Design review of an antibody Fv against a Bacteroides Arm DNA-binding domain-containing protein

Target sequence: MSKVNFVLLRLKQKKQDMITSVKLMLNKSRILNNGSYPLVFQVIHNRRKKLLYTGYRVKEEVFDELEGKIMNGVSSTFTATEVVKMNRELRKMRNRIDTRIRQLER

Starting Fv: VH: QVQLQQPGAELVKPGASVKLSCKASGYTFTDYDMHWVKQRPGRGLEWIGRIDPEDGDTAYNEKFKSKATLQVDKPSSTAYMQLSSLTSEDSAVYYCARAGKKSPDRIDYWGQGTTLTVSS VL: QAVVTQESALTTSPGETVTLTCRSSTGAGAAPQLANWVQEKPDHLFTGLIGGTDDRLPGVPARFSGSLIGDKAALTITGGQTEDEAIYFCALLVFEGYVFGGGTKLTVL

Co-folded model of the target and the binder:
């Protein structure tokens, strides 16, 4: 890859970091009674941070932070059907957030 | 102790605007978000919106975005909700209620509500 | 839009244990996960009881507890008292706001 292409990739990444980021994560500053955490979308826009609550609370061992999803077959807390439903709702929520961000950037 | 003081009643005419107040005391005003809730007889509770008193950041129920405007006055520790273009559908009891910024799932203290009557 | 469903009315007696439930139609899959419970007594007196589904708020009597039962959030009053006669609302936190249930009128006879 040429030096010009490398510079262009760095500028593109820097621009994305300055505009908006969305990450599904556990809010570990709020531990709940059964050792679970609120599951939230962290939205950073123009250096302002907002937490959008999914309504879910999950334990750390059942949440895959890299893939941004609840893992199937890891816990007795949720059935396989419940995990599928929860991950589908999380994808819908993410799509609504992404759509709204695109509208604001216009 | 923690108190959220609201006027008991407001009587207004259709088409007018009204500004409902909620005076906070007994805690650091900017440490908590302020929520507003509408109650009509037989219709339960509807969340209107919330405001962060520290920076004025707001979020609204889509149903109320064109009806309600939330504001705060930090020096007086007072939250306000302005309702515009009033109709009989706006006749209700309106509450302020606080929730922690780090624990928004915990609404703990409520005002006693303002009964708004929109009548000719 | 999520709809939050509660029993419209329940009756209990002093000393009895009663459980009120709260269910989302579309919300968080199996059960409401971040449920809030609020008590309304006469003359519009609202008191927060439970946050985070099971987190009793300061000053709330120990007979009030929150839990998850199947696909529902639950408020249990263990050893109910006559002053517990009230309307109980469930509220679910989604994004930055709340969706309230219709409320359950609890009668204590």
């Amino acid at each position: 890859m040429s030096k010009v292409n490398f510079v262009l990739l760095r500028l593109k990444q820097k621009k994305q970091d300055m505009i908006t980021s969305v990450k599904l994560m556990l809010n570990k500053s709020r531990i709940l009674n059964n050792g679970s955490y609120p599951l939230v979308f962290q939205v950073i826009h123009n250096r302002r941070k907002k937490l959008l609550y999914t309504g879910y609370r999950v334990k750390e061992e059942v949440f895959d932070e890299l893939e941004g999803k609840i893992m199937n077959g890891v816990s007795s807390t949720f059935t396989a059907t419940e995990v599928v439903k929860m991950n589908r709702e999380l994808r819908k929520m993410r799509n609504r957030i992404d759509t709204r961000i695109r509208q604001l950037e216009r | 102790q923690v108190q959220l003081q609201q006027p008991g009643a407001e009587l207004v005419k259709p088409g007018a605007s009204v500004k409902l107040s909620c005076k906070a005391s007994g805690y650091t005003f900017t440490d908590y978000d302020m929520h507003w809730v509408k109650q009509r007889p037989g219709r339960g509770l509807e969340w209107i919106g919330r405001i962060d008193p520290e920076d004025g950041d707001t979020a609204y129920n889509e149903k109320f975005k064109s009806k309600a405007t939330l504001q705060v006055d930090k020096p007086s520790s007072t939250a306000y909700m302005q309702l515009s273009s009033l109709t009989s559908e706006d006749s209700a009891v309106y509450y302020c209620a606080r929730a922690g910024k780090k624990s928004p799932d915990r609404i703990d203290y409520w005002g006693q509500g303002t009964t708004l009557t929109v009548s000719s | 839009q999520a709809v939050v469903t509660q029993e419209s009315a329940l009756t209990t007696s002093p000393g009895e244990t009663v459980t009120l439930t709260c269910r989302s139609s579309t919300g968080a899959g199996a059960a409401p996960q971040l449920a809030n419970w609020v008590q309304e007594k006469p003359d519009h007196l609202f008191t927060g009881l439970i946050g985070g589904t099971d987190d009793r708020l300061p000053g709330v009597p120990a007979r009030f507890s929150g839990s998850l039962i199947g696909d529902k959030a639950a408020l249990t009053i263990t050893g109910g008292q006559t002053e517990d006669e009230a309307i109980y609302f469930c509220a679910l936190l989604v994004f930055e706001g709340y969706v309230f249930g219709g409320g359950t009128k609890l009668t204590v006879l």

The site centered on target Leu52 to Arg57, flanked by a loop bearing Arg30 and Asn33 and a helix running through Glu82, Met93 and Ile97. The Fv's light chain covered the center, while its heavy chain met target Arg30, Lys50 and Tyr53. Fv residues are labeled heavy or light and numbered sequentially along each chain. All structures and binding outcomes here were predicted by a model, and none was measured.

The first variant combined heavy Ser103Arg, light Gly29Ser and light Thr53Ala. The original residues had, respectively, rested against target Arg30 and grazed target Lys85 and Arg57. Checked in silico, it looked like a downgrade from the starting Fv, which remained the baseline. The new arginine lay against target Arg30, which lost its salt bridge to light Asp55, and neither new light residue made steady contact. Charge repulsion was a plausible cause, though it was not isolated.

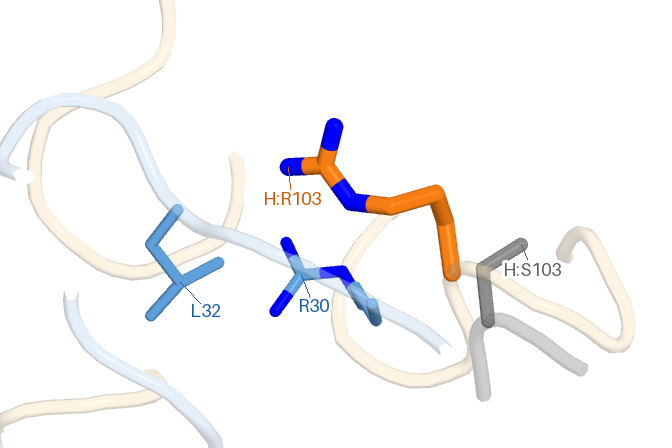
Heavy Ser103Arg beside target Arg30 and Leu32, with the old side chain gray, the new one orange and target residues blue. Each close-up shows one of several predicted models, with close polar atoms joined by dashes; a bond that most other predictions lack is treated as absent in the text.

At the same positions, facing target Arg30, Lys85 and Arg57, came heavy Ser103Gly, light Gly29Leu and light Thr53Ile. Predicted affinity stood far below that of the baseline. The Fv could not be placed reliably on the target, leaving no contacts to explain the drop.

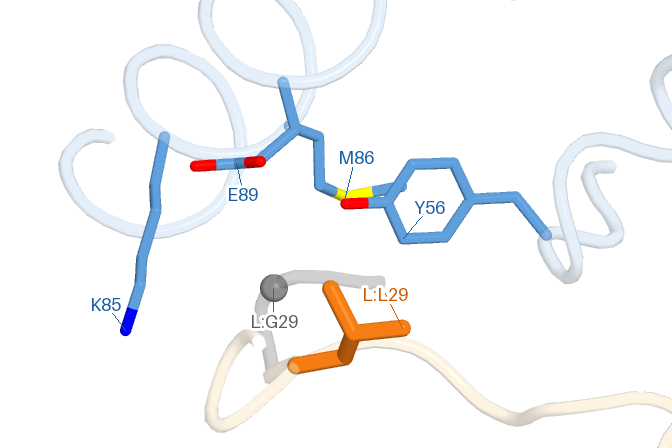
Light Gly29Leu with target Tyr56, Lys85, Met86 and Glu89.

Light Leu34Asp replaced a leucine that lay against target Gly55 and shared a backbone hydrogen bond with it. With this change, binding was expected to weaken. The aspartate formed a salt bridge with target Arg57, but the Fv shifted and both Gly55 contacts disappeared. A charge pair was apparently a poor trade for the leucine's nonpolar fit.

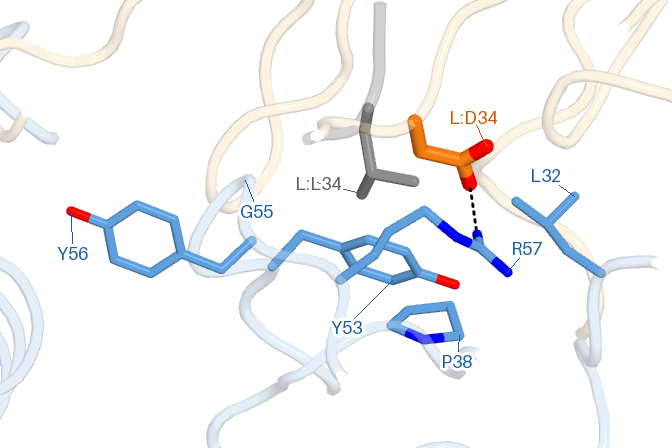
Light Leu34Asp among target Leu32, Pro38, Gly55 and Arg57.

Another variant joined light Ala28Leu, Gln33Leu and Leu34Phe. The alanine had touched target Tyr56, the glutamine Tyr56 and Arg57, and both glutamine and leucine had bonded to the target's Gly55 backbone. The prediction flagged affinity as down. Light Leu28 reached target Met93 and Tyr56, and light Phe34 spread across target Leu32, Pro38 and Tyr53, but light Leu33 made only faint contact. Both Gly55 hydrogen bonds were lost, as was the salt bridge from light Asp54 to target Arg57, which may have outweighed the added packing.

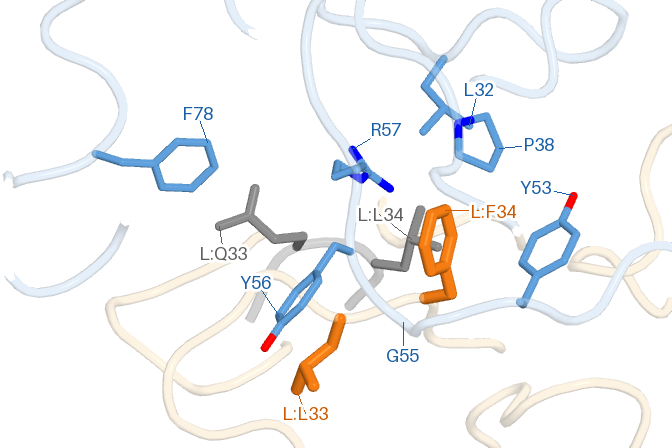
Light Leu34Phe and Gln33Leu with target Pro38, Tyr53, Gly55, Arg57 and Phe78.

Light Gly27Thr, Leu34His and Val94Tyr altered the leucine on target Gly55 and two residues that skimmed target Tyr56 and Tyr53. Introducing them gave looser modelled binding. The histidine met target Pro38, Tyr53 and Arg57, the tyrosine covered target Gly55, and the threonine stayed marginal. Light position 34 lost its backbone bond and light Asp54 let go of target Asn33, suggesting that the rings disturbed the fit nearby.

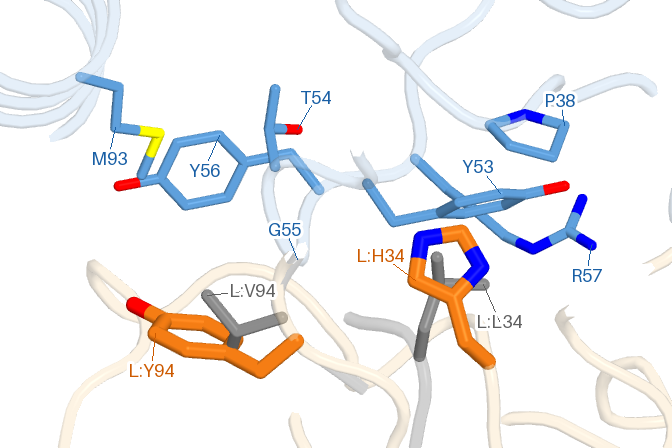
Light Leu34His and Val94Tyr with target Pro38, Tyr53, Gly55 and Arg57.

Heavy Thr58Tyr came with light Thr26Asn and Gly52Trp. The threonines had only brushed target Lys50 and Glu89, whereas the glycine's backbone had hydrogen-bonded to target Arg57. Against the baseline, computed affinity was much lower. The tyrosine and asparagine added little. The tryptophan traded the hydrogen bond for packing against target Arg30, Leu32 and Pro38, and heavy Asp105 lost its salt bridge to that arginine. Crowding by the large ring was a likely contributor.

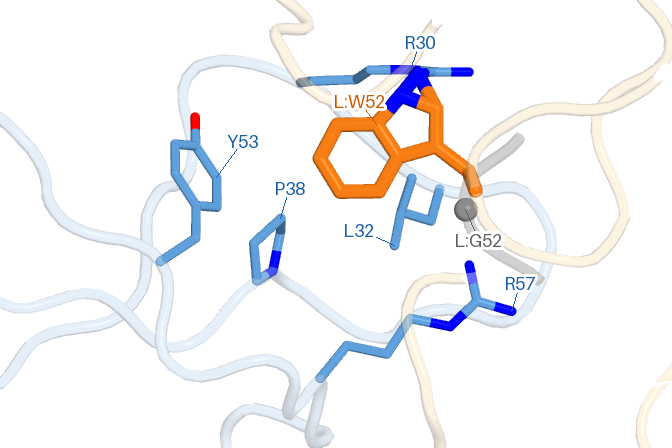
Light Gly52Trp with target Arg30, Leu32, Pro38 and Arg57.

Light Thr26His changed only the threonine near target Glu89. The computational check looked like a wash, and the change was not kept. The histidine found no lasting partner, consistent with a position at the rim of the interface.

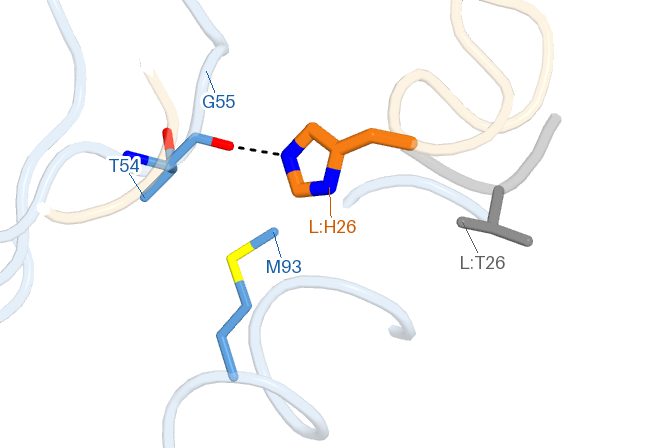
Light Thr26His with target Thr54, Gly55 and Met93.

Heavy Arg106Lys, light Gly29Ser and light Leu34Asp replaced residues that sat by target Arg30, Lys85 and Gly55, respectively. Modelled affinity fell far short of the baseline. The lysine kept a positive charge near target Arg30 but lost the packing, while the serine hydrogen-bonded to target Tyr56. This time the aspartate retained the backbone bond to target Gly55 without packing there, hinting that the leucine's side chain mattered too.

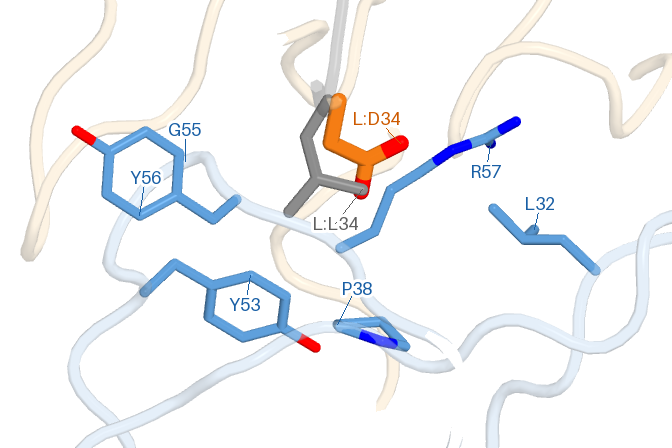
Light Leu34Asp with target Tyr53, Gly55, Tyr56 and Arg57.

Light Thr26Tyr, Gly27Asp and Phe95Arg followed. The first two positions had grazed target Glu89 and Tyr56, while the phenylalanine had nestled against target Leu52, Met93 and Ile97 and paired its backbone with target Tyr53. With these applied, binding was expected to weaken sharply. No trustworthy arrangement of the complex emerged. Putting a charge into a hydrophobic patch was the likeliest fault, though the other changes could have contributed.

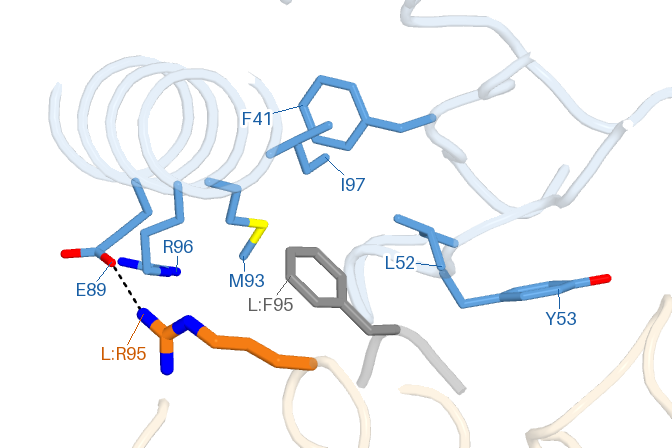
Light Phe95Arg with target Leu52, Tyr53, Met93 and Ile97.

Heavy Asp105Asn, light Gly29Pro and light Asp55Thr changed both aspartates that paired with target Arg30, plus the glycine near target Lys85. Predicted affinity was flagged as steeply down, and the Fv's placement was again uncertain. Either neutralizing the arginine's partners or constraining a loop with proline could have been responsible.

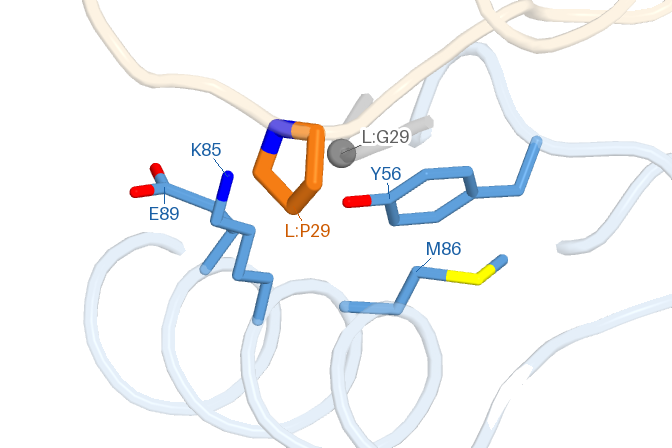
Light Gly29Pro, with the variant laid onto the earlier design's pose, near target Tyr56, Lys85, Met86 and Glu89.

Light Leu93Gln put a polar side chain in place of a leucine resting on target Tyr53. Introducing it left predicted binding about steady, so the starting Fv remained the baseline. The glutamine touched target Tyr53 and Gly55 as the Fv shifted. New salt bridges from heavy Asp52 and Asp55 to target Lys50 may have offset losses such as the bond from light Gly52 to target Arg57.

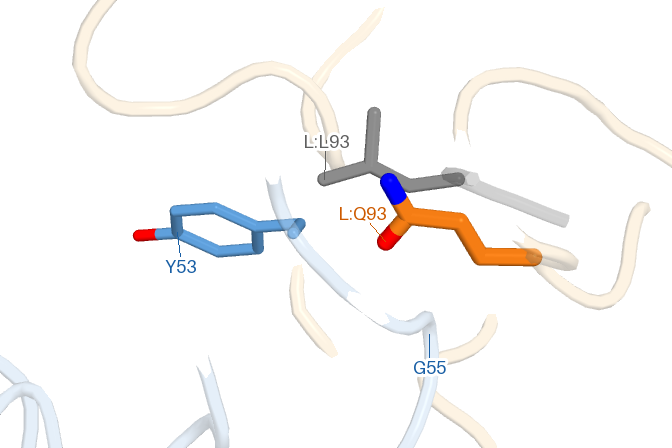
Light Leu93Gln with target Tyr53 and Gly55.

Light Ala28Ile enlarged the alanine that lay against target Tyr56. Computed affinity was higher than the baseline's, and this variant became the new baseline. The isoleucine merely brushed target Lys85, so its contacts did not explain the gain.

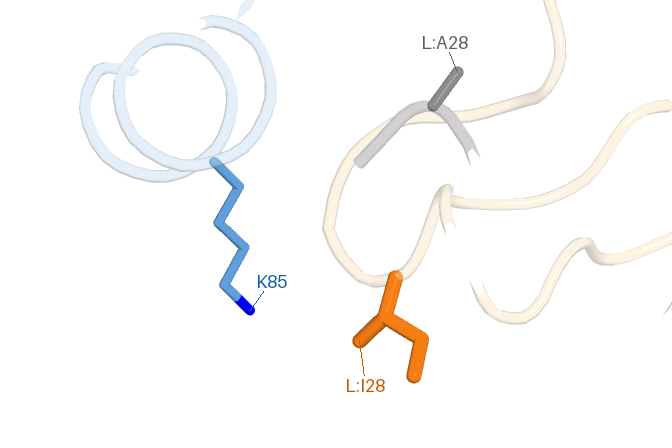
Light Ala28Ile near target Lys85, with the old binder laid onto the new pose.

On that background, light Phe95Met replaced the ring lying on target Leu52, Met93 and Ile97. In silico, it looked like a major downgrade and was dropped. Methionine kept the backbone bond to target Tyr53 and still touched Leu52 and Ile97, but no longer Met93. The patch seemed to need the breadth and rigidity of a ring as well as nonpolar character.

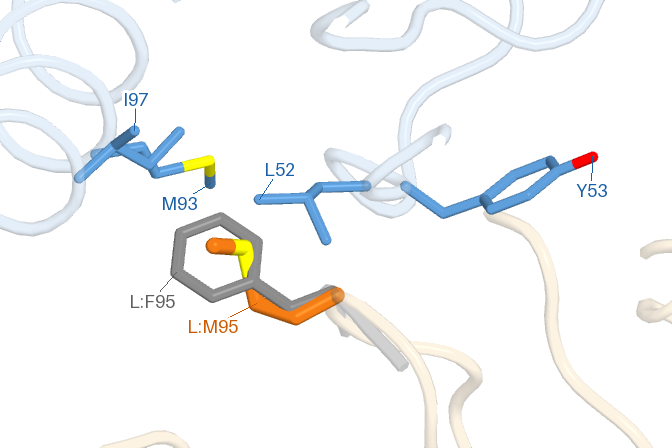
Light Phe95Met with target Leu52, Tyr53, Met93 and Ile97.

Light Gly29Ala, Gln33His and Leu57Met were tried together. In the baseline, the glycine skimmed target Glu82 and Lys85, the glutamine bonded to target Gly55 and lay against Tyr56, Arg57 and Phe78, and the leucine had no stable contact. Predicted affinity stood above that of the baseline, and all three changes were carried forward. The alanine reached target Glu89, and the histidine kept the glutamine's contacts while adding a hydrogen bond to the backbone of target Arg57. The methionine made no steady contact. Either new interaction could have helped, but neither was tested alone.

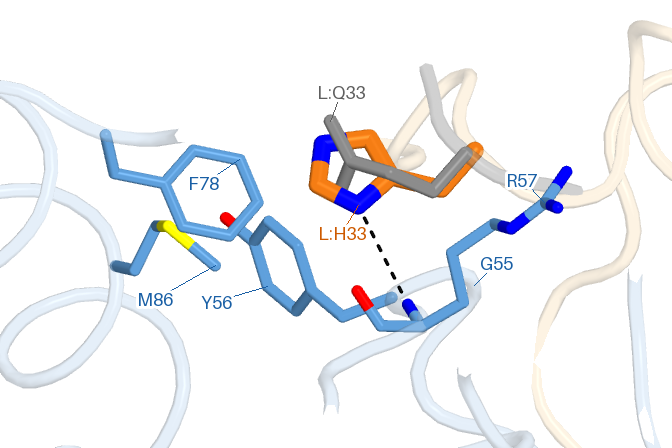
Light Gln33His with target Gly55, Tyr56, Arg57 and Phe78.

Light His33Pro then replaced that histidine, with its hydrogen bonds to target Gly55 and Arg57. Once it was applied, binding was expected to weaken greatly, and the baseline was retained. The proline scarcely reached target Gly55, the Fv shifted, and light Ile28 and Ala29 came off target Arg96 and Glu89. Proline lacks a backbone NH and restricts loop shape, which probably undid the backbone pairing.

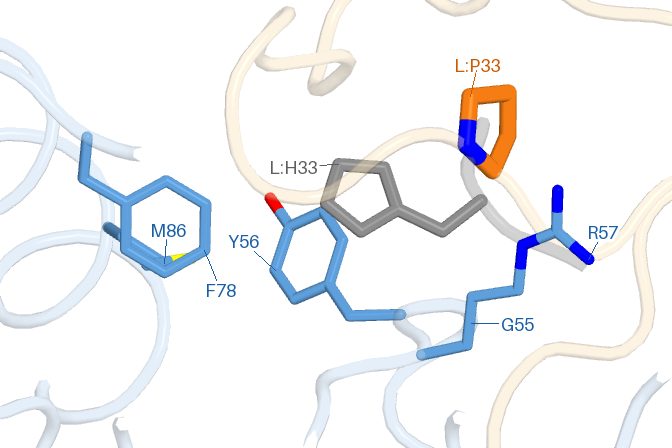
Light His33Pro with target Gly55, Tyr56, Arg57 and Met86.

The best design overall carried light Ala28Ile, Gly29Ala, Gln33His and Leu57Met with an unchanged heavy chain. Its interface was modelled with confidence, and it was predicted to bind better than the starting Fv.

Final Fv: VH: QVQLQQPGAELVKPGASVKLSCKASGYTFTDYDMHWVKQRPGRGLEWIGRIDPEDGDTAYNEKFKSKATLQVDKPSSTAYMQLSSLTSEDSAVYYCARAGKKSPDRIDYWGQGTTLTVSS VL: QAVVTQESALTTSPGETVTLTCRSSTGIAAAPHLANWVQEKPDHLFTGLIGGTDDRMPGVPARFSGSLIGDKAALTITGGQTEDEAIYFCALLVFEGYVFGGGTKLTVL

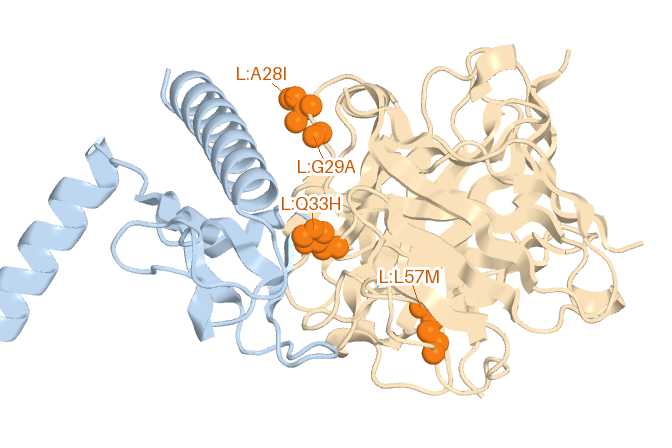
The final complex, with the target pale blue, the Fv pale orange and side chains that differ from the start as orange spheres.

Taken together, the predictions favored a binder that paired with the target's backbone, through light positions 33 and 34 at target Gly55 and light position 95 at target Tyr53. The clearest side-chain preferences were light Phe95 on the hydrophobic patch of target Leu52, Met93 and Ile97, and the nonpolar light Leu34 beside target Leu32 and Pro38. Isoleucine was favored at light 28, while histidine at light 33 and alanine at light 29 had support only as part of a group. Around this core, the favored design met the target's basic residues with acids: heavy Asp105 and light Asp55 at Arg30, light Asp54 at Arg57, and heavy Asp57 and light Glu96 at Lys50.

Single changes argued against proline at light 33, aspartate at light 34 and methionine at light 95. Combined changes argued less firmly against rings at light 34 or 52, a charge at light 95, and adding positive charge or removing acids near target Arg30. Extra packing that came at the cost of the Gly55 backbone bonds did not improve predicted binding.